User: The target is a RelE/ParE family toxin from a type II toxin-antitoxin system of Oribacterium parvum: MTSNYQYNFTKKVETDLDEILSYISIELSNPDAAASFLKDLQAVLASICSVPKIGRIVDNEFLPNREIRKSLVGNYVLYYLPDIKEKRIYVLRILYGRRNLDELVREINHF

The starting binder is a nanobody: DVQLVESGGGLVQPGGSLRLSCAASESTFGSYPYAWYRQGPGEQRELVAVILTNGVKIYADSVKGRFTISRDNAKNMVYLLMSNLRPEDTAVYYCNRFGRKPWGQGTQVTVSS

Computed backbone of the complex, before any changes:
Amino acid sequence: MTSNYQYNFTKKVETDLDEILSYISIELSNPDAAASFLKDLQAVLASICSVPKIGRIVDNEFLPNREIRKSLVGNYVLYYLPDIKEKRIYVLRILYGRRNLDELVREINHF
Amino acid sequence: DVQLVESGGGLVQPGGSLRLSCAASESTFGSYPYAWYRQGPGEQRELVAVILTNGVKIYADSVKGRFTISRDNAKNMVYLLMSNLRPEDTAVYYCNRFGRKPWGQGTQVTVSS
Repeated sequence: MTSNYQYNFTKKVETDLDEILSYISIELSNPDAAASFLKDLQAVLASICSVPKIGRIVDNEFLPNREIRKSLVGNYVLYYLPDIKEKRIYVLRILYGRRNLDELVREINHF
Repeated sequence: DVQLVESGGGLVQPGGSLRLSCAASESTFGSYPYAWYRQGPGEQRELVAVILTNGVKIYADSVKGRFTISRDNAKNMVYLLMSNLRPEDTAVYYCNRFGRKPWGQGTQVTVSS
């Protein structure tokens, strides 16, 4: 049985994606890889929307009582928060590897 | 919230062309990437093309070489030029900022002989 969740990107994620896709397309001179990244991202988001708890819980003692999860998209980590009440997936950040987790913690606690 | 209005759809024969338009109400239009999505009957909404803030264009494999995304920051417009249309391109087409709510009503493209 699949869930009927919908995802929302934050403004920060729009910036993340703009930077990631620009980097792959221009700095790596690999527009085909940028298209593959988008295809993979769409597939990962579809899986999360079908099974909201499919991603691993982020194990960080400084996070509040939120169930923040992560999934991989290529070499990037997609951080998200399921909202069971509203049946929404809030995509919080897309970051290379596991860098800048402290910044993610601050953004969520500020939220 | 961004208000996005799609237009330019219609009925076209296979091999034909259409240009879709997307009017954005946001005053900071040039600071954001935009995308075209489509949803066929009974299908999930899928990404078709993206135009980044720096003008880089990225396409799904199914439309590469046939569709061109563009933007006019002076007019707050995003376009999708569709060429060599096929029946499988039949869908409602939506303009959006990477899937942010709300979605517009979309514009229907029907490719049929």

Where do they meet?

Model: Mainly on target helices bearing hydrophobic Leu17, Leu21 and Leu38 and acidic Glu14 and Asp18, beside a strand carrying Phe9. Numbering is sequential along each chain, with no antibody scheme. All structures and binding outcomes here are computed, so experiments might disagree.

User: Each round edits the best design so far. What do F98L and R100Q in CDR3 do?

Model: The predicted effect is positive, and both are kept. Leu98 retains only target Leu17 among phenylalanine's partners. Gln100 trades a salt bridge with target Glu14 for hydrogen bonds to Glu14 and Phe9's backbone, while its own backbone bonds to Tyr7. Engaging the strand may outweigh the lost packing, though neither edit is isolated.

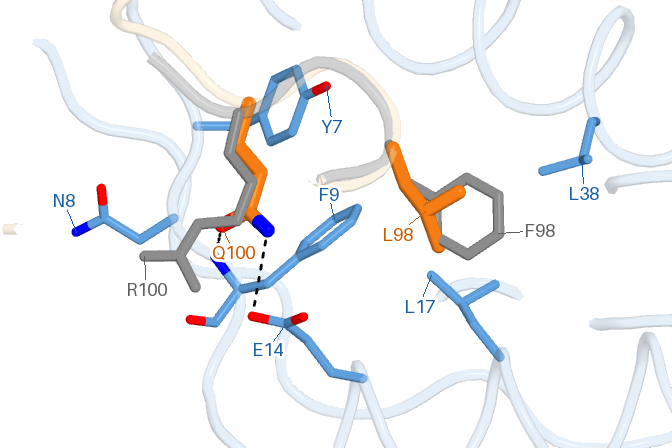
F98L and R100Q near target Tyr7, Phe9, Glu14 and Leu17, with old side chains gray, new ones orange and target residues blue. Only one of the repeated predictions is pictured each time, with dashes for its possible hydrogen bonds; the text counts only contacts that most of the models share.

User: What about Y32D, R97K and L98F?

Model: Predicted binding is about the same, so none is kept. Phe98 reaches target Phe9, Leu17, Leu21 and Leu38, and Lys97 preserves the salt bridge to Glu14. Binder Asp32 pairs with target Lys11 but sits near Glu14's like charge, so gains and costs may cancel.

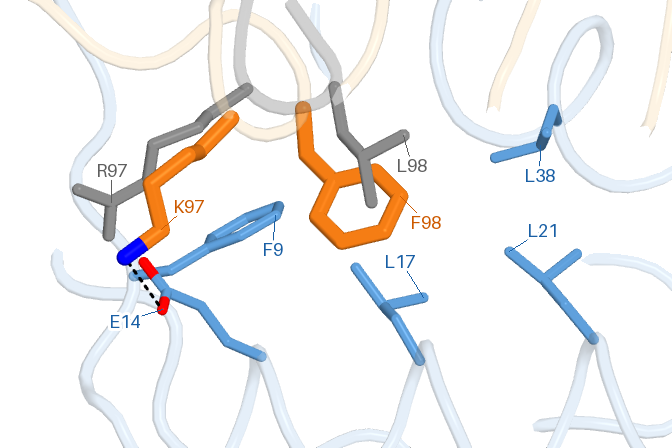
L98F and R97K beside target Phe9, Glu14, Leu17 and Leu21.

User: And Y32E with G99I?

Model: The modelled interaction holds level, and neither carries forward. Ile99 adds hydrophobic contact with target Phe9, Leu38, Leu41 and Leu45. Binder Glu32 gives up tyrosine's packing on target Glu14 and brings a negative charge nearby, possibly offsetting that gain.

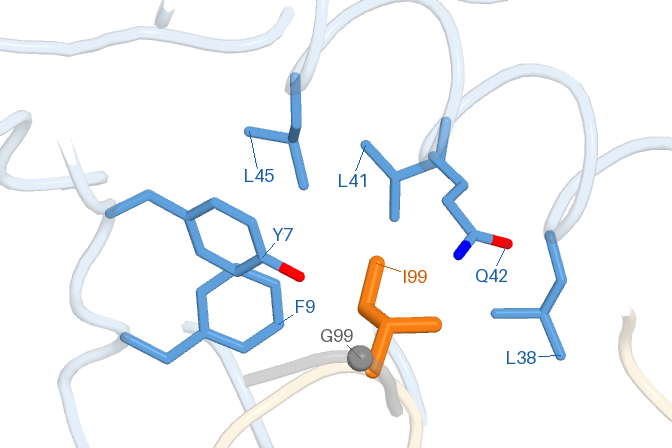
G99I among target Phe9, Leu38, Leu41 and Leu45.

User: How do L52K and K101P fare?

Model: This is a far poorer predicted binder and is dropped. Binder Leu52 had rested against target Leu21 and Ser22, and Lys101 against target Gln6. The variant cannot be placed reliably, so its contacts cannot show which edit is responsible.

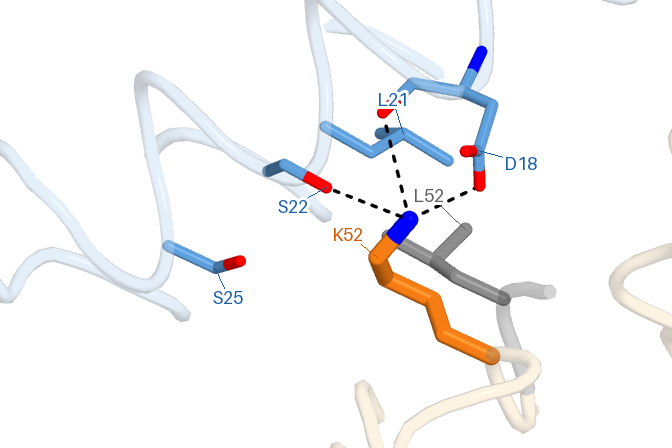
L52K near target Asp18, Leu21 and Ser22.

User: What happens with I58L, R97V and Q100N?

Model: The variant underperforms in silico and is set aside. Val97 cannot form arginine's salt bridge with target Glu14, and the shorter Asn100 loses target Tyr7. Leu58 exchanges target Ala35 for Pro31. The lost polar contacts are a plausible cause.

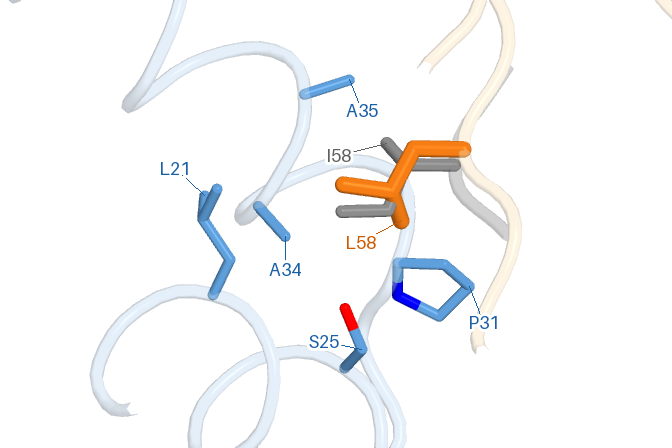
I58L beside target Leu21, Pro31, Ala34 and Ala35.

User: What of T53R and I58R in CDR2?

Model: The predicted effect is strongly negative, and both are discarded. Thr53 had hydrogen-bonded to target Asp18, while Ile58 lay against target Leu21, Ala34 and Ala35. A long, charged arginine probably suits that nonpolar patch poorly, but there is no dependable pose to confirm it.

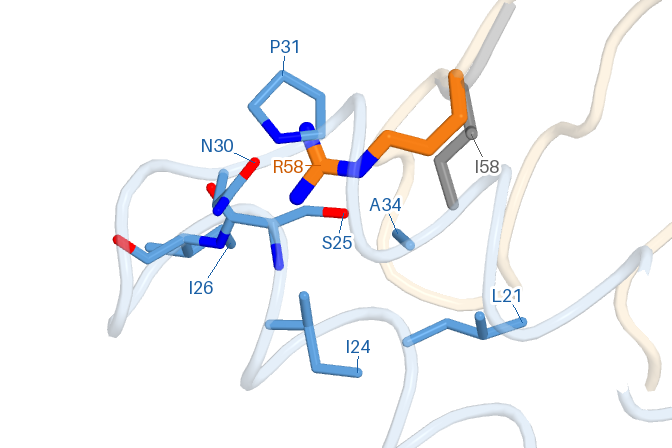
I58R overlaid on the earlier pose, near target Leu21, Pro31 and Ala34.

User: And L52S with Q100M?

Model: The modelled interaction gets much weaker, so neither stays. Ser52 gains a hydrogen bond to target Asp18 but leaves Leu21 and Ser22, and binder Asn54 loses its bond to Ser22. Met100 makes none of glutamine's hydrogen bonds. Losses in either loop could explain the drop.

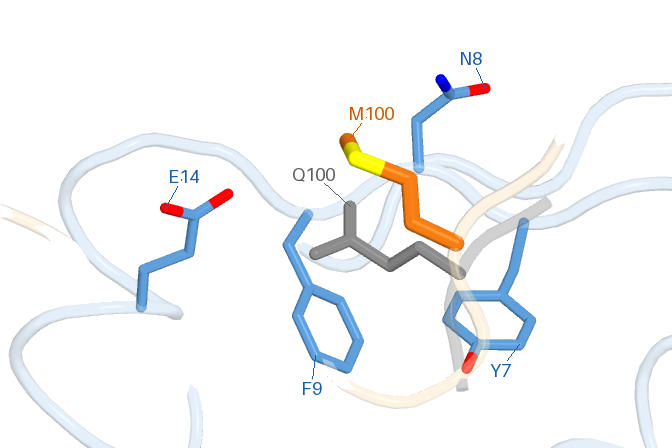
Q100M near target Tyr7, Phe9 and Glu14.

User: How does the round with Y59T and Q100L go?

Model: It underperforms badly in silico and is rejected. Binder position 59 had little contact to lose, whereas Leu100 only grazes target Phe9 and Glu14, where glutamine made hydrogen bonds. With the methionine result, this suggests that nonpolar replacements suit position 100 poorly.

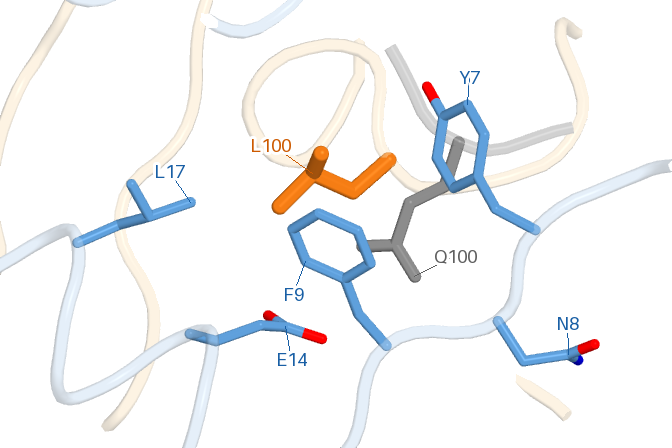
Q100L near target Tyr7, Phe9 and Glu14.

User: What do Y59D and G99S do?

Model: The predicted effect is neutral, leaving the best design so far unchanged. Binder Asp59 remains peripheral. Ser99 hydrogen-bonds to target Glu14 in place of glycine's bond to Tyr7, while binder Gln100 lets go of target Phe9, apparently an even exchange.

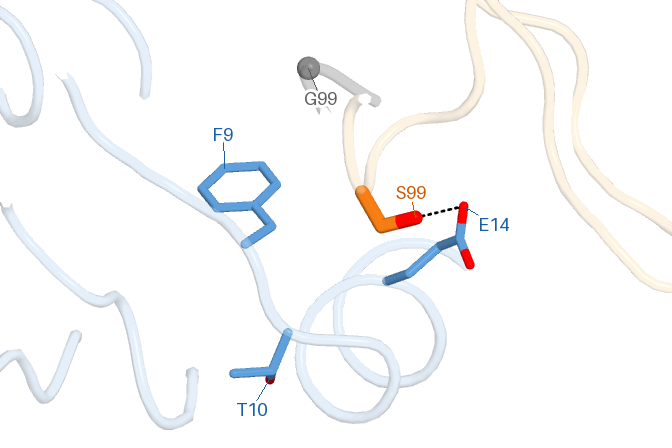
G99S beside target Phe9, Thr10 and Glu14.

User: And V50M with T53Y?

Model: The result is a poorer predicted binder, which is not kept. The nanobody sits differently, with Met50 meeting target Pro31 where valine met Leu38. Tyr53 reaches target Phe9, Glu14 and Leu17 but lacks threonine's side-chain bond to Asp18. The larger residues may not fit the earlier arrangement.

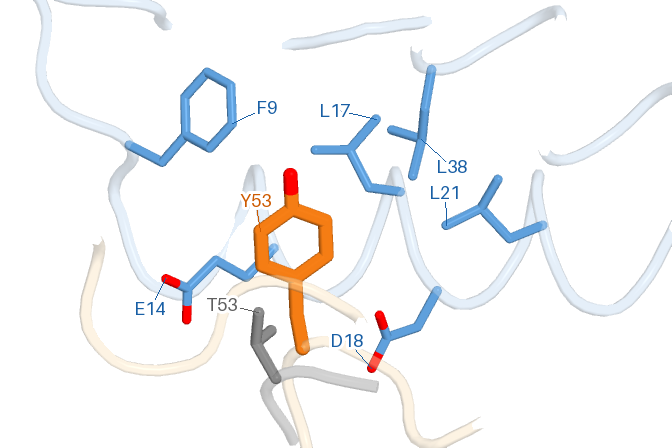
T53Y among target Phe9, Glu14, Leu17 and Asp18.

User: What about I58T and Y59L?

Model: The modelled interaction gets weaker, and both are dropped. Thr58 touches target Leu38 instead of Leu21, and binder Leu98 loses target Leu17. Leu59 stays marginal, so the smaller, more polar residue at 58 is the likelier cause.

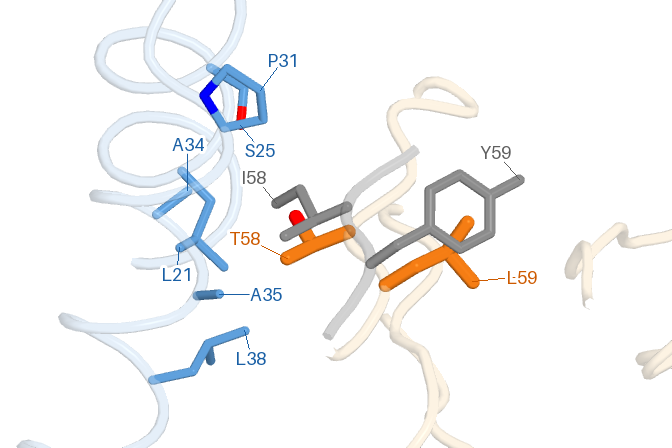
I58T and Y59L near target Leu21, Ala34, Ala35 and Leu38.

User: How do P33I and G99L fare?

Model: The pair outperforms in silico, giving a new best design so far. Leu99 keeps the backbone bond to target Tyr7 and adds a side chain against Phe9, Leu41 and Gln42. In CDR1, Ile33 settles against target Leu17 and Asp18, where proline made little contact. Both plausibly bury more surface, so neither gets sole credit.

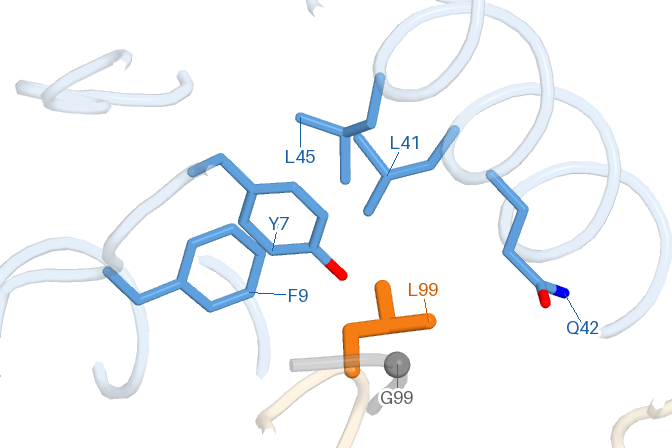
G99L among target Tyr7, Phe9, Leu41 and Gln42.

User: What follows from S31A, Y32H and L99F?

Model: Predicted binding hardly moves, and none is adopted. Phe99 extends its packing to target Tyr7, Leu38 and Leu45, and binder His32 hydrogen-bonds to target Glu14. However, Ala31 loses a backbone bond to target Lys11, and Gln100 slips off target Phe9, perhaps cancelling those gains.

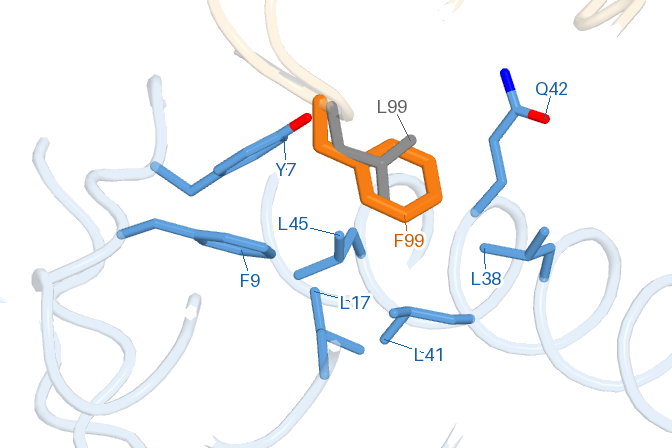
L99F among target Tyr7, Phe9, Leu38, Leu41 and Leu45.

User: And S31E with L52K?

Model: The predicted effect is sharply negative, so neither stays. Glu31 loses serine's bond to target Lys11. Lys52 gives up target Leu21 and forms a salt bridge with Asp18, while binder Thr53 loses its hydrogen bonds to that aspartate. The new charge pair seems to displace a better arrangement.

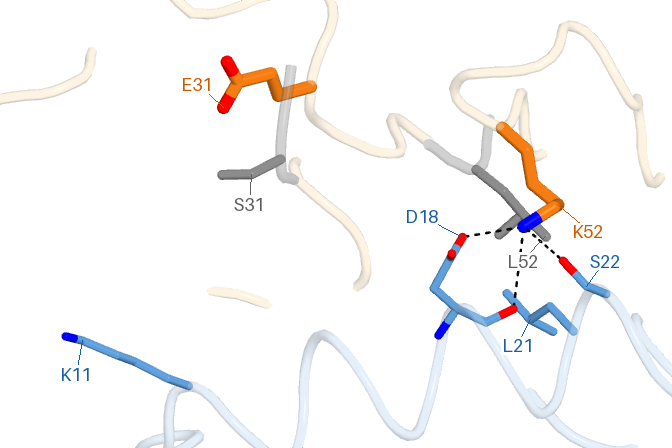
L52K and S31E near target Lys11, Asp18, Leu21 and Ser22.

User: What if L52K comes with S31Y?

Model: It is again a far poorer predicted binder and is discarded. Tyr31 also loses target Lys11. Lys52 now contacts target Leu21 as well as Asp18, yet Thr53's bonds still vanish. Lysine is the common suspect, though it has not been tested alone.

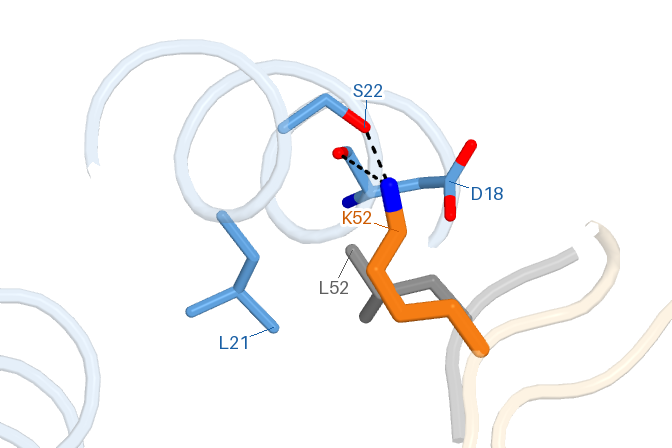
L52K beside target Asp18, Leu21 and Ser22.

User: What do I33D, V50L and K101S do?

Model: Together they weaken the modelled interaction and are not retained. Asp33 loses target Leu17 and puts a negative charge beside Asp18, which probably repels it. Leu50 loosens the contact with target Leu38, and Ser101 loses the hydrogen bond to target Gln6.

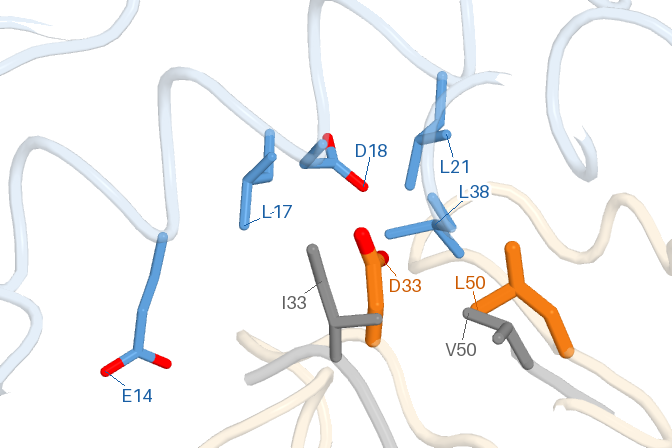
I33D and V50L near target Leu17, Asp18, Leu21 and Leu38.

User: And Y32G, I33P and K101P?

Model: This is a better predicted binder, and all three carry forward. Gly32 gives up packing against target Lys11 and Glu14, while the restored Pro33 lies against target Glu14 and Asp18. Pro101 swaps a hydrogen bond to target Gln6 for packing on Tyr7, and binder Leu98 regains target Leu17. The contacts alone don't explain the gain, but glycine and proline may help the loops settle.

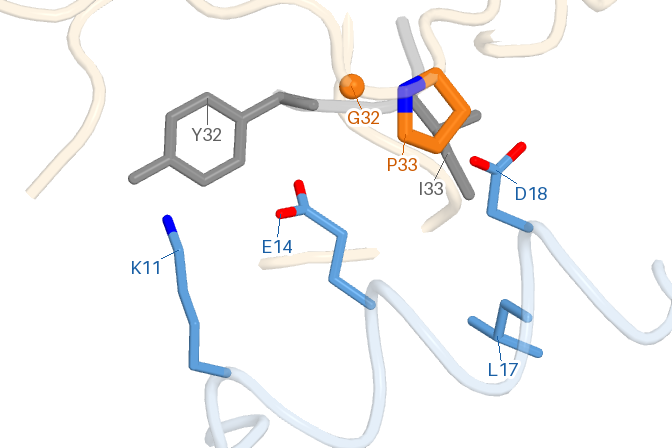
I33P and Y32G near target Lys11, Glu14, Leu17 and Asp18.

User: Which design is best overall?

Model: That one, a far better predicted binder than the start, carrying Y32G, F98L, G99L, R100Q and K101P: DVQLVESGGGLVQPGGSLRLSCAASESTFGSGPYAWYRQGPGEQRELVAVILTNGVKIYADSVKGRFTISRDNAKNMVYLLMSNLRPEDTAVYYCNRLLQPPWGQGTQVTVSS

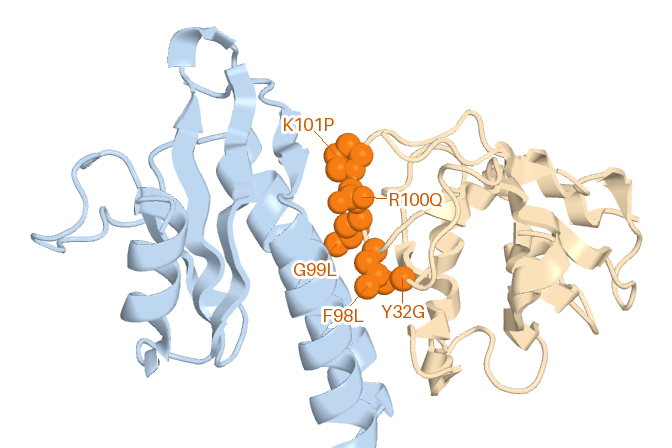
The final complex, with the target pale blue, the binder pale orange and changed side chains as orange spheres.

User: What does this target want from a binder?

Model: The predictions favor hydrophobic packing bordered by well-placed polar contacts, though the edits came in groups and individual preferences are inferred.

In CDR2, that means Leu52 against target Leu21, Thr53 and Asn54 hydrogen-bonded to target Asp18 and Ser22, and nonpolar Val56 and Ile58 over target Ile26, Ala34 and Ala35. From the framework, Leu47 covers target Leu38 and Lys64 pairs with target Asp32.

In CDR3, they favor a positive charge at 97 for target Glu14, Leu98 against target Leu17 and Leu21, and a hydrophobic residue at 99 for target Phe9 and Leu41. Gln100 and Pro101 lie along the target strand, although glutamine's early hydrogen bonds do not persist.

They argue against lysine or serine at binder position 52, bulky residues at 53, polar or charged ones at 58, an acid at 33, and leucine or methionine at 100. Extra contacts seem to help little when they cost established ones.